The only tryptophan in the target, a dihydrofolate reductase from Gammaproteobacteria, sat in a loop at the site considered here. The binder was a 125-residue nanobody, and each mutant was made from and compared with the baseline, the best design up to that point. All structures were modelled, and every statement about binding is a prediction drawn from those models, not a measurement.

Target sequence: MKQAIFAVAENLAFGLDLGLPWDSIPDDLPTFNKLTQGTDLVMGRTTYESLPFKASANRQFIVVSSGLMQPENANVIILRPENLYTFLRSTGRNISLIGGMSLLTEENLKLMDKIYMTEVKGEFVADVFLPSSVYDFVKSKESVPVFHNDQAEMRLYA

Starting nanobody: QVQLQESGGGLVQPGSSLRLSCAASGFTFSLRVMHWVRQAPGKGPEWVSIILKNEDDFNYATSVKGRFSISRDNPSKTLYLQMNSLRPEDSAVYYCARRARRTAFGESPNGFDYRGQGTQVTVSS

This is the structural model for those sequences.
Amino acid sequence: MKQAIFAVAENLAFGLDLGLPWDSIPDDLPTFNKLTQGTDLVMGRTTYESLPFKASANRQFIVVSSGLMQPENANVIILRPENLYTFLRSTGRNISLIGGMSLLTEENLKLMDKIYMTEVKGEFVADVFLPSSVYDFVKSKESVPVFHNDQAEMRLYA
Amino acid sequence: QVQLQESGGGLVQPGSSLRLSCAASGFTFSLRVMHWVRQAPGKGPEWVSIILKNEDDFNYATSVKGRFSISRDNPSKTLYLQMNSLRPEDSAVYYCARRARRTAFGESPNGFDYRGQGTQVTVSS
């Protein structure tokens, strides 16, 4: 089972200064933990370096990087960017594709069985924006709500 | 060690101009978004301006828009704030600041992880 999990604001703001454009969103981290149980995490190097928890046998990390990096432990797998699409297409693993934005291409998202997209209410200053074509691709799918609060709504697109 | 050092403040009359500078060290300045924040006595911090790593992307608080201009020189690791048409309400300690990284996995208290000691701007008749 292959899924993507990410968030975007109304003006398609996705990132600012190597992080998020918005403040902490209630229910965001608990929902992420619930949805990613039993999956390995696929991410870029910047996202890997931001994680407050380590890779384990039950949650391996697949880190996309073109540069040299020393994995923290044996449960961190380094994947070259040019091999990402083939890996996503052919893997038998249960995976969660969690970002950054460069991994969230329409081609990669077409390989996902499930897309969890959180829409953050409001417009934000950002230096990384989700392409409108990617946003429109996700919105073209049928969807059901996952959570909703004053700051955001997450929906599952299938 | 991250260091930010502001300079260029002073005592001026209303309508005057000042140019603030901030010397940065201990991090890759050209890759980070930078801010100006000010704090008047007895008040909380007020955000003033932001400049992205692309020197052409910037914004301002409504109270200073049209009067203040933010810029950066990445080779010299220096942030600037040109303040024109200064008013008594612009009197504050001005800080350059770097925002703490916001992640889905952790909290970043106060929104800024580093700022300097500040430079005092006093506008009085």
């Amino acid at each position: 089972m292959k899924q993507a999990i990410f968030a975007v604001a109304e003006n398609l703001a996705f990132g600012l200064d190597l992080g998020l454009p918005w403040d902490s969103i209630p229910d965001d981290l608990p929902t992420f933990n619930k949805l990613t149980q039993g999956t390995d995490l696929v991410m870029g190097r910047t996202t890997y370096e931001s994680l407050p928890f380590k890779a384990s046998a039950n949650r391996q990390f697949i880190v996309v990087s073109s540069g040299l990096m020393q994995p923290e432990n044996a449960n961190v797998i380094i994947l070259r960017p040019e091999n990402l699409y083939t890996f996503l297409r052919s893997t038998g693993r249960n995976i969660s594709l969690i970002g950054g934005m460069s991994l969230l291409t329409e081609e990669n998202l077409k390989l996902m069985d499930k897309i969890y997209m959180t829409e953050v209410k409001g417009e934000f200053v950002a230096d990384v924006f989700l392409p409108s074509s990617v946003y429109d691709f996700v919105k073209s799918k049928e969807s059901v709500p996952v959570f909703h609060n004053d700051q955001a709504e997450m929906r599952l697109y299938a | 060690q991250v260091q930010l050092q502001e300079s260029g403040g002073g005592l001026v009359q209303p309508g005057s101009s000042l140019r603030l500078s901030c010397a940065a060290s201990g991090f890759t300045f050209s890759l980070r978004v930078m801010h100006w924040v000010r704090q008047a006595p007895g008040k909380g911090p007020e955000w003033v301006s932001i400049i992205l790593k692309n020197e052409d992307d910037f914004n301002y608080a409504t109270s200073v828009k049209g009067r203040f201009s933010i810029s950066r020189d990445n080779p010299s690791k220096t942030l600037y704030l040109q303040m024109n048409s200064l008013r008594p309400e612009d009197s504050a300690v001005y800080y350059c600041a770097r925002r703490a990284r916001r992640t889905a996995f952790g909290e970043s208290p106060n929104g800024f992880d580093y700022r300097g000691q500040g430079t005092q701007v006093t506008v009085s008749s």

Residues are numbered sequentially along each chain, not by an antibody scheme, and all mutations were in the binder.

## Mutant 1: Arg32Ser, Leu52Ile, Arg102Glu

These mutations changed one residue in each of CDR1, CDR2 and CDR3. The starting nanobody could not be placed reliably on the target, so the old residues had no known partners. The mutant showed a predicted loss in affinity. Its placement was also uncertain, leaving the result unexplained.

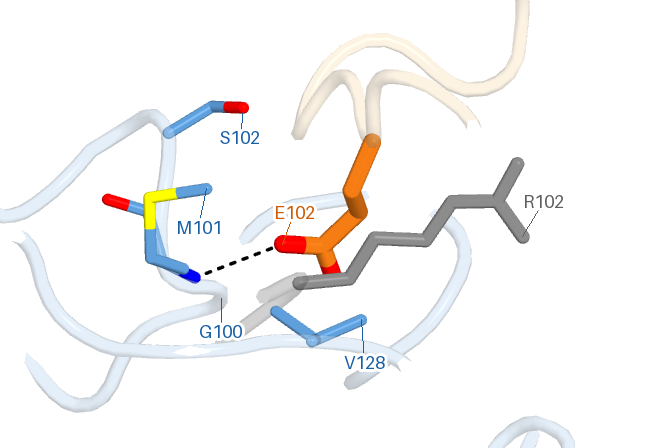
Arg102Glu near target Gly100, Met101, Ser102 and Val128, with the old binder laid onto the new pose, the old side chain gray, the new one orange and target residues blue. Dashes in these pictures mark polar contacts in a single prediction; the text counts only contacts that most of the models share.

## Mutant 2: Asp57Asn

Asp57Asn neutralized a CDR2 aspartate whose contacts were unknown. The computed verdict was detrimental. No dependable binding geometry emerged to suggest why.

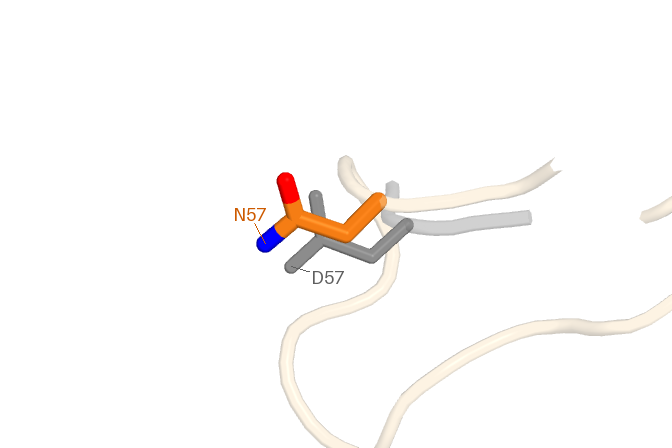
Asp57Asn, with no target residue close enough to draw.

## Mutant 3: Arg32Lys

Arg32Lys kept the positive charge at a CDR1 position with no assignable contacts. Predicted affinity decreased relative to the baseline. The complex remained ill defined, but the result hinted that charge alone could not stand in for arginine here.

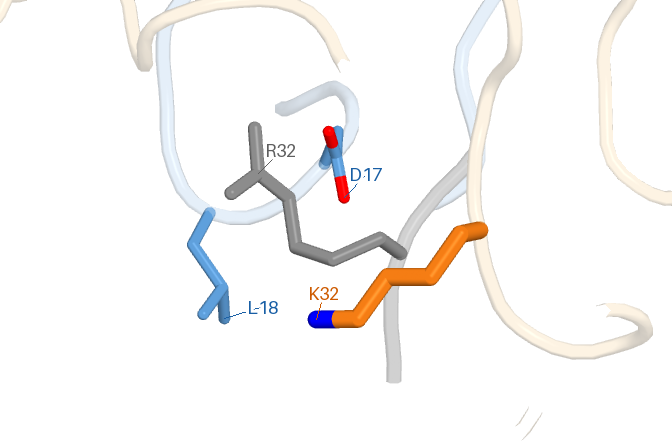
Arg32Lys beside target Asp17 and Leu18.

## Mutant 4: Arg32Met

Arg32Met replaced the same arginine with a long, uncharged side chain. Modelling gave a loss in affinity. Without a trustworthy pose, the most that could be inferred was that length and flexibility were not enough either.

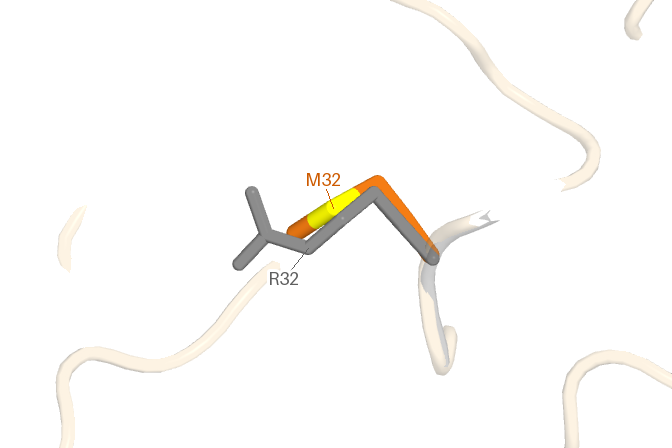
Arg32Met, with the old binder laid onto the new pose and no target residue near enough to show.

## Mutant 5: Arg99Gln

Arg99Gln exchanged a CDR3 arginine, its partners undetermined, for a shorter neutral amide. The mutation was predicted to be detrimental. The binder again found no clear position, so no contact could account for this.

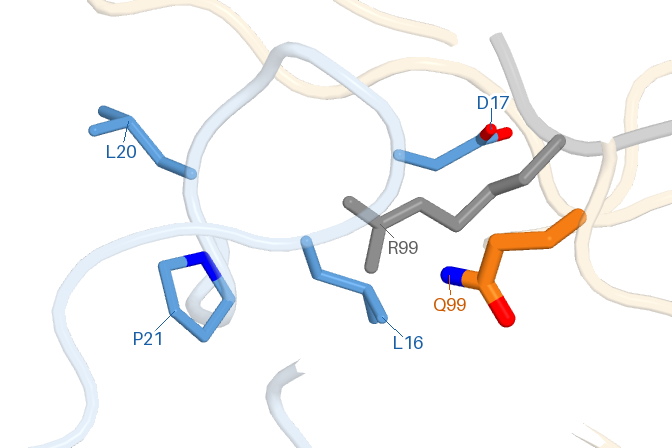
Arg99Gln with target Leu16, Asp17, Leu20 and Pro21.

## Mutant 6: Arg99His, Arg101Leu, Thr103Val

These mutations made CDR3 less charged and more hydrophobic, at positions with no established contacts. Computed affinity fell below the baseline, which was still the starting nanobody. The pose stayed unresolved, and the three effects could not be separated.

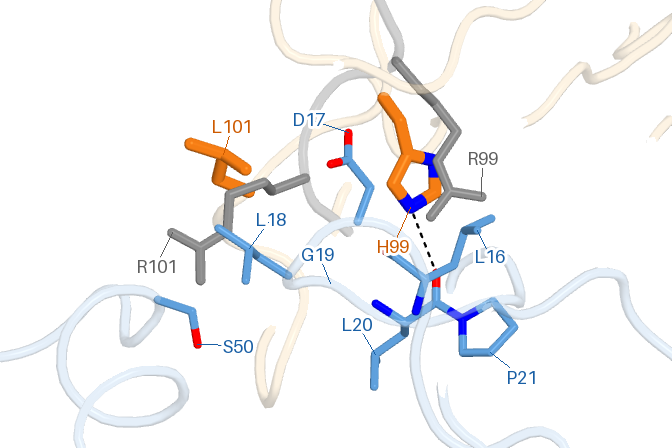
Arg99His and Arg101Leu with target Leu16 through Pro21 and Ser50.

## Mutant 7: Ala104Arg

Ala104Arg put a long, positive side chain in place of a small CDR3 residue with no known partner. The mutant showed a predicted gain in affinity and became the baseline.

The binder now had a credible pose, in which Arg104 formed a salt bridge with target Asp28 and lay against target Phe32, both helical residues. Arginine probably suited this spot because it could reach the acid with its charged tip while offering a broad surface to the aromatic ring. Alanine could do neither.

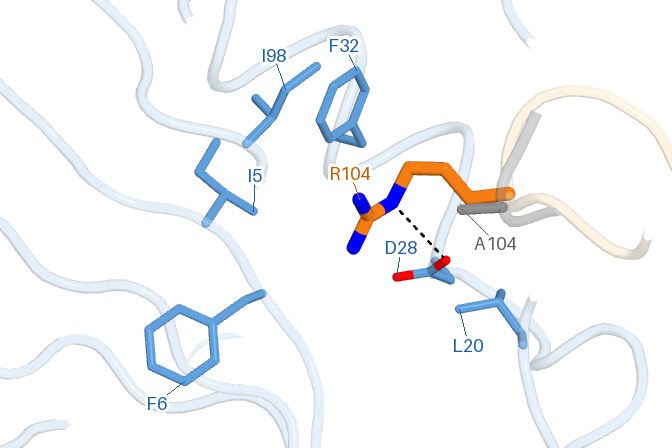
Ala104Arg among target Ile5, Phe6, Leu20, Asp28, Phe32 and Ile98.

## Mutant 8: Gly106Thr

Gly106Thr replaced a CDR3 glycine that made no lasting contact with the target. The computed verdict was beneficial, and the mutation was carried forward.

Thr106 only grazed target Ser24, but binder Arg102 gained packing against target Asp23, and binder Arg104 against target Leu29. A branched residue restricts the backbone more than glycine does, so threonine may have helped by steadying the loop for its neighbors.

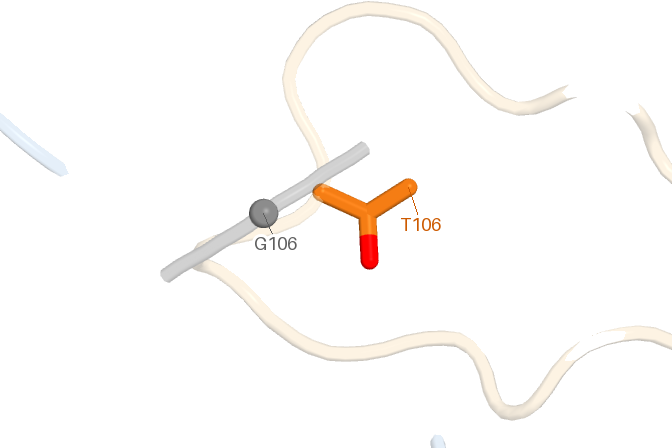
Gly106Thr, with no target residue within drawing range.

## Mutant 9: Arg32Tyr

Arg32Tyr removed the CDR1 arginine that, in the baseline, rested against target Asp17 and formed a salt bridge with it. Predicted affinity dropped far below the baseline. The binder could no longer be placed with confidence. Since lysine and methionine had also fared poorly, the position probably favored arginine's particular combination of shape and charge beside the acid.

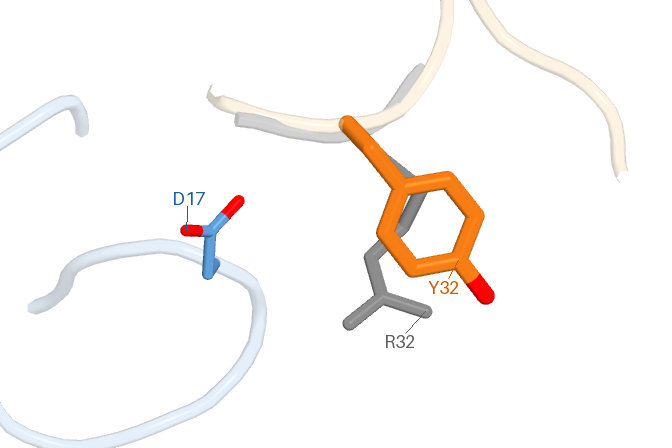
Arg32Tyr beside target Asp17.

## Mutant 10: Thr103Leu

Thr103Leu enlarged a CDR3 residue that lightly brushed target Leu20 and Ser50. The result was a large predicted loss in affinity, and the defined pose disappeared. Such faint contacts did not explain the size of the effect, although leucine may have been too bulky or altered the loop's shape.

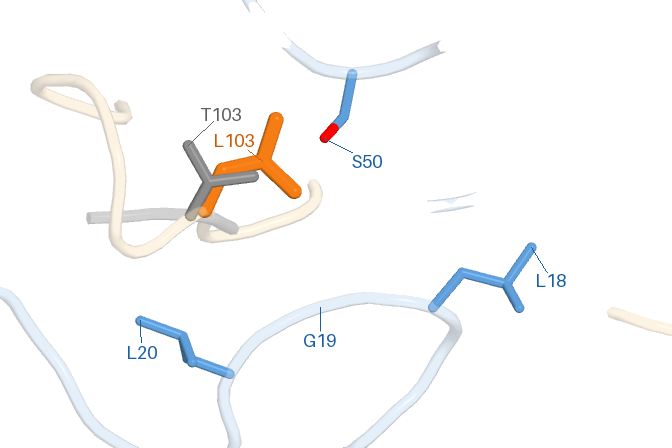
Thr103Leu with target Leu18, Gly19, Leu20 and Ser50.

## Mutant 11: Val33Lys

Val33Lys changed a CDR1 valine that packed against target Asp17 and hydrogen-bonded to it through the backbone. It was predicted to be strongly detrimental, and no reliable pose remained. Lysine complements aspartate in charge, but there was plausibly no room for so long a side chain where the backbone already lay against the target.

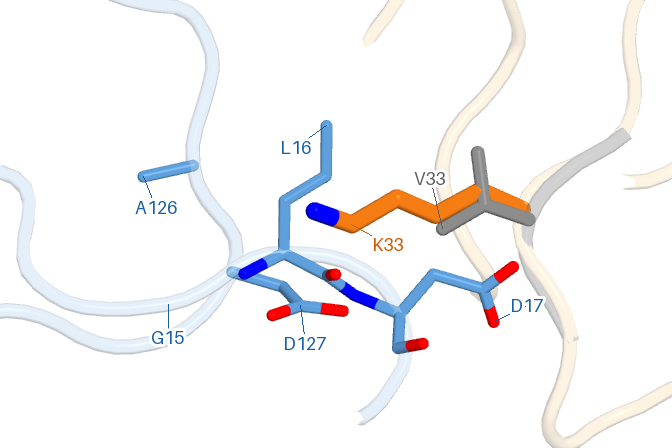
Val33Lys, laid onto the earlier design's pose, near target Gly15, Leu16, Asp17, Ala126 and Asp127.

## Mutant 12: Arg32Tyr, Lys53Arg, Asp57Asn

Before these mutations, binder Arg32 was paired with target Asp17. In CDR2, Lys53 just reached target Asp127, and Asp57 had no consistent partner. Modelled affinity decreased sharply relative to the baseline, and the placement became uncertain. Arg32Tyr had done as much alone, so little could be learned about the other two.

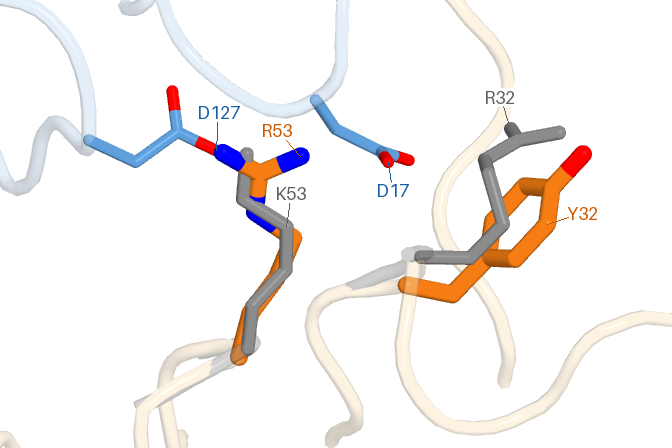
Arg32Tyr and Lys53Arg with target Asp17 and Asp127.

## Mutant 13: Arg32Tyr, Arg102Lys, Pro109Lys

Here the replacement of binder Arg32, the partner of target Asp17, came with two CDR3 mutations. Binder Arg102 had hydrogen-bonded to the backbone of target Leu20 and Pro21, packed against target Trp22 and Asp23, and formed a salt bridge with the latter. Binder Pro109 made no stable contact.

The mutant showed a large computed loss in affinity and had no dependable pose. Again, Arg32Tyr could have been enough to cause this.

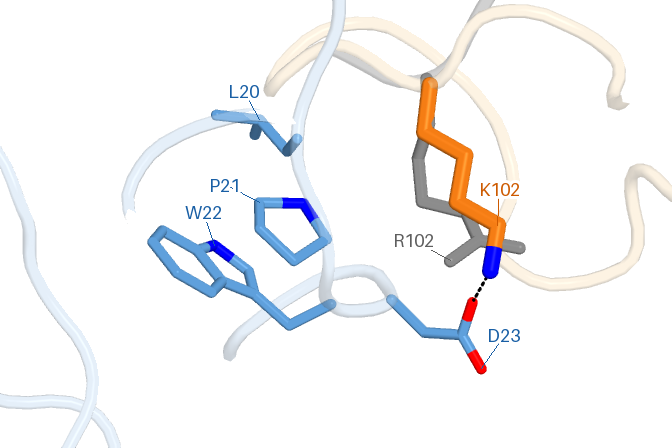
Arg102Lys with target Leu20, Pro21, Trp22 and Asp23.

## Mutant 14: Val33Ser, Lys53Arg, Arg102Lys

These mutations altered binder Val33, which lay against target Asp17, binder Lys53, which grazed target Asp127, and binder Arg102, which ran along target Leu20 to Asp23. The predicted verdict was beneficial, and all three entered the baseline.

Ser33 kept the backbone hydrogen bond to target Asp17 and added one from its hydroxyl. Arg53 packed more fully against target Asp127. Lys102 retained the backbone pairing with target Leu20 and the salt bridge with target Asp23, but gave up the contacts with target Pro21 and Trp22. Elsewhere, the salt bridge to target Asp17 passed from binder Arg32 to binder Arg99, and binder Arg101 stopped packing against target Thr46.

A small hydrogen-bond donor and a broader cation, each facing an aspartate, offered a plausible explanation, though no single mutation could be credited.

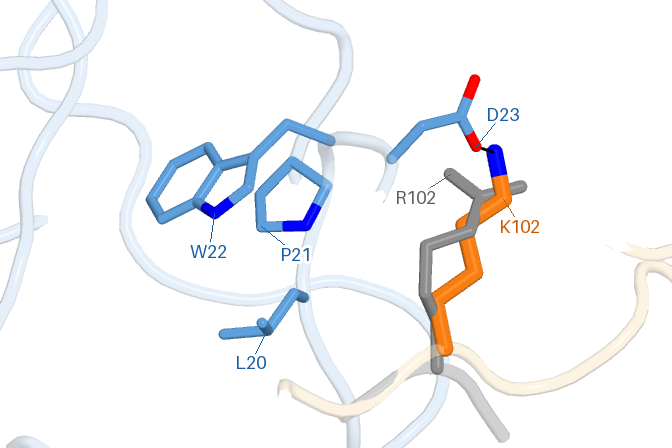
Arg102Lys alongside target Leu20, Pro21, Trp22 and Asp23.

## Mutant 15: Glu55Pro

Glu55Pro replaced a CDR2 glutamate that had no persistent contact with the target. Predicted affinity roughly matched the baseline, and the mutation was not kept. Proline did not engage the target either. Binder Arg32 regained its salt bridge with target Asp17, which suggested that this bridge alone was not decisive.

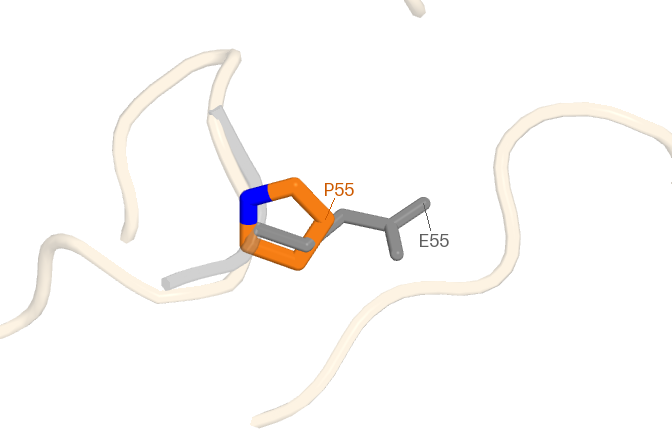
Glu55Pro, with no target residue close enough to appear.

## Mutant 16: Leu31Asn, Arg101Ile, Phe105Ile

In CDR1, Leu31 had rested on target Leu18. In CDR3, Arg101 had hydrogen-bonded to the backbone of target Leu18 and Thr46 and packed against target Leu18 and Ser50, while Phe105 covered target Leu29, Leu51, Pro52 and Phe53. Mutating all three gave a large predicted loss in affinity.

Asn31 and Ile101 only skimmed the target loop around Asp17 and Leu18, and Ile105 held on to target Pro52 alone. Binder Lys102 gained packing against target Leu20, and binder Thr106 a backbone hydrogen bond with target Ser24. These apparently could not offset the lost nonpolar contact and arginine hydrogen bonds, though each mutation's share was unknown.

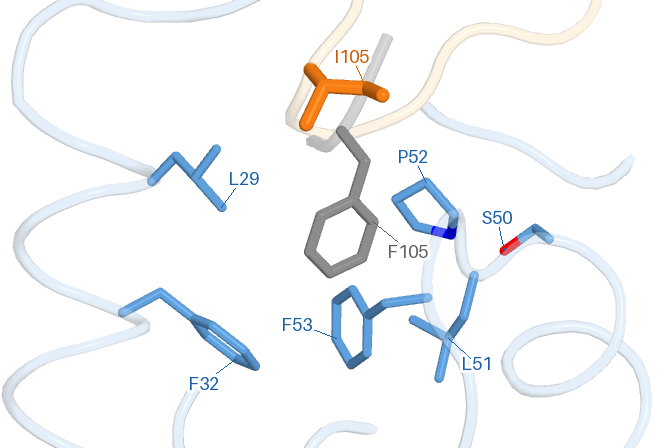
Phe105Ile with target Leu29, Phe32, Ser50, Leu51, Pro52 and Phe53.

## Mutant 17: Phe105Asn

Phe105Asn put a small amide in place of the ring that covered target Leu29, Leu51, Pro52 and Phe53. The modelled effect was detrimental.

Asn105 still reached target Leu29 and Pro52 but lost the other two, while binder Lys102 and Thr103 settled against target Leu20 and Ser50, respectively. Together with the reduced contact made by isoleucine, this suggested that the hydrophobic patch needed a large aromatic side chain to span it.

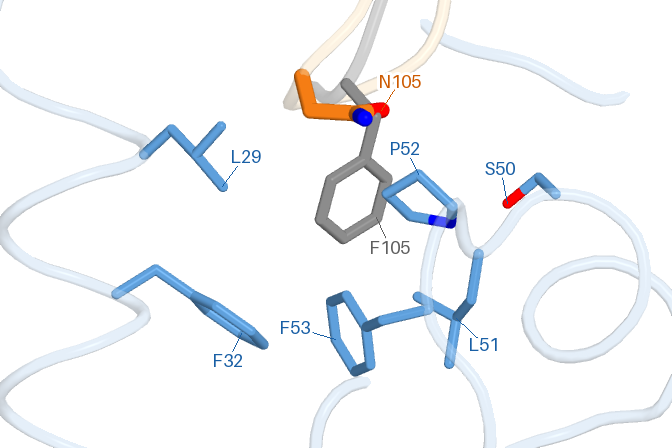
Phe105Asn facing target Leu29, Phe32 and Ser50 through Phe53.

## Mutant 18: Arg104Val

Arg104Val removed the CDR3 arginine that formed a salt bridge with target Asp28 and lay against target Leu29 and Phe32. Predicted affinity decreased relative to the baseline. Valine touched target Asp28 and Leu29, but lost both the salt bridge and the contact with target Phe32. Like the original alanine, it probably lacked the necessary reach and charge.

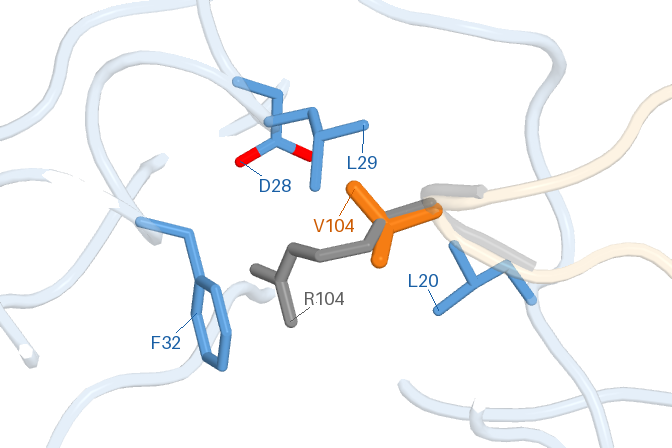
Arg104Val with target Leu20, Asp28, Leu29 and Phe32.

## The resulting design

The best design was mutant 14, which carried Val33Ser, Lys53Arg, Arg102Lys, Ala104Arg and Gly106Thr. It was predicted to bind far better than the starting nanobody, and its interface was modelled with confidence.

Final sequence: QVQLQESGGGLVQPGSSLRLSCAASGFTFSLRSMHWVRQAPGKGPEWVSIILRNEDDFNYATSVKGRFSISRDNPSKTLYLQMNSLRPEDSAVYYCARRARKTRFTESPNGFDYRGQGTQVTVSS

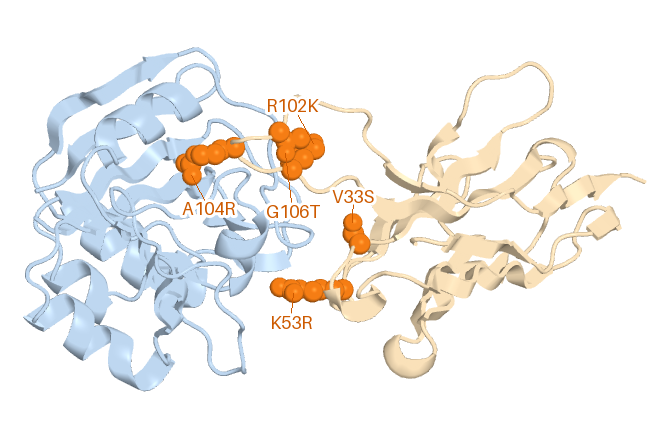
The whole final complex, with the target pale blue, the binder pale orange and side chains that differ from the start as orange spheres.

## What the predictions favored

The predictions favored a binder that met the target's aspartates with positive side chains and covered the nonpolar surface beside them. CDR3 carried most of the interface. It called for a long cation at position 104 to reach target Asp28 and Phe32, and an aromatic ring at 105 over target Leu29, Leu51, Pro52 and Phe53. Binder Arg99 and Lys102 paired with target Asp17 and Asp23, respectively, while binder Arg101 hydrogen-bonded to the target's backbone. Threonine was preferred to glycine at binder position 106, perhaps as support for the loop.

In CDR1, the favored arrangement had Leu31 on target Leu18, with Arg32 and a small residue such as Ser33 against target Asp17. In CDR2, binder Leu52 and Arg53 met target Val125 and Asp127.

The predictions argued against replacing binder Arg32, even with lysine, and against shrinking binder Arg104 or Phe105. They also disfavored the larger residues tried at binder positions 33 and 103, lysine and leucine. Even on this acidic surface, added positive charge appeared useful only where the side chain had room to fit.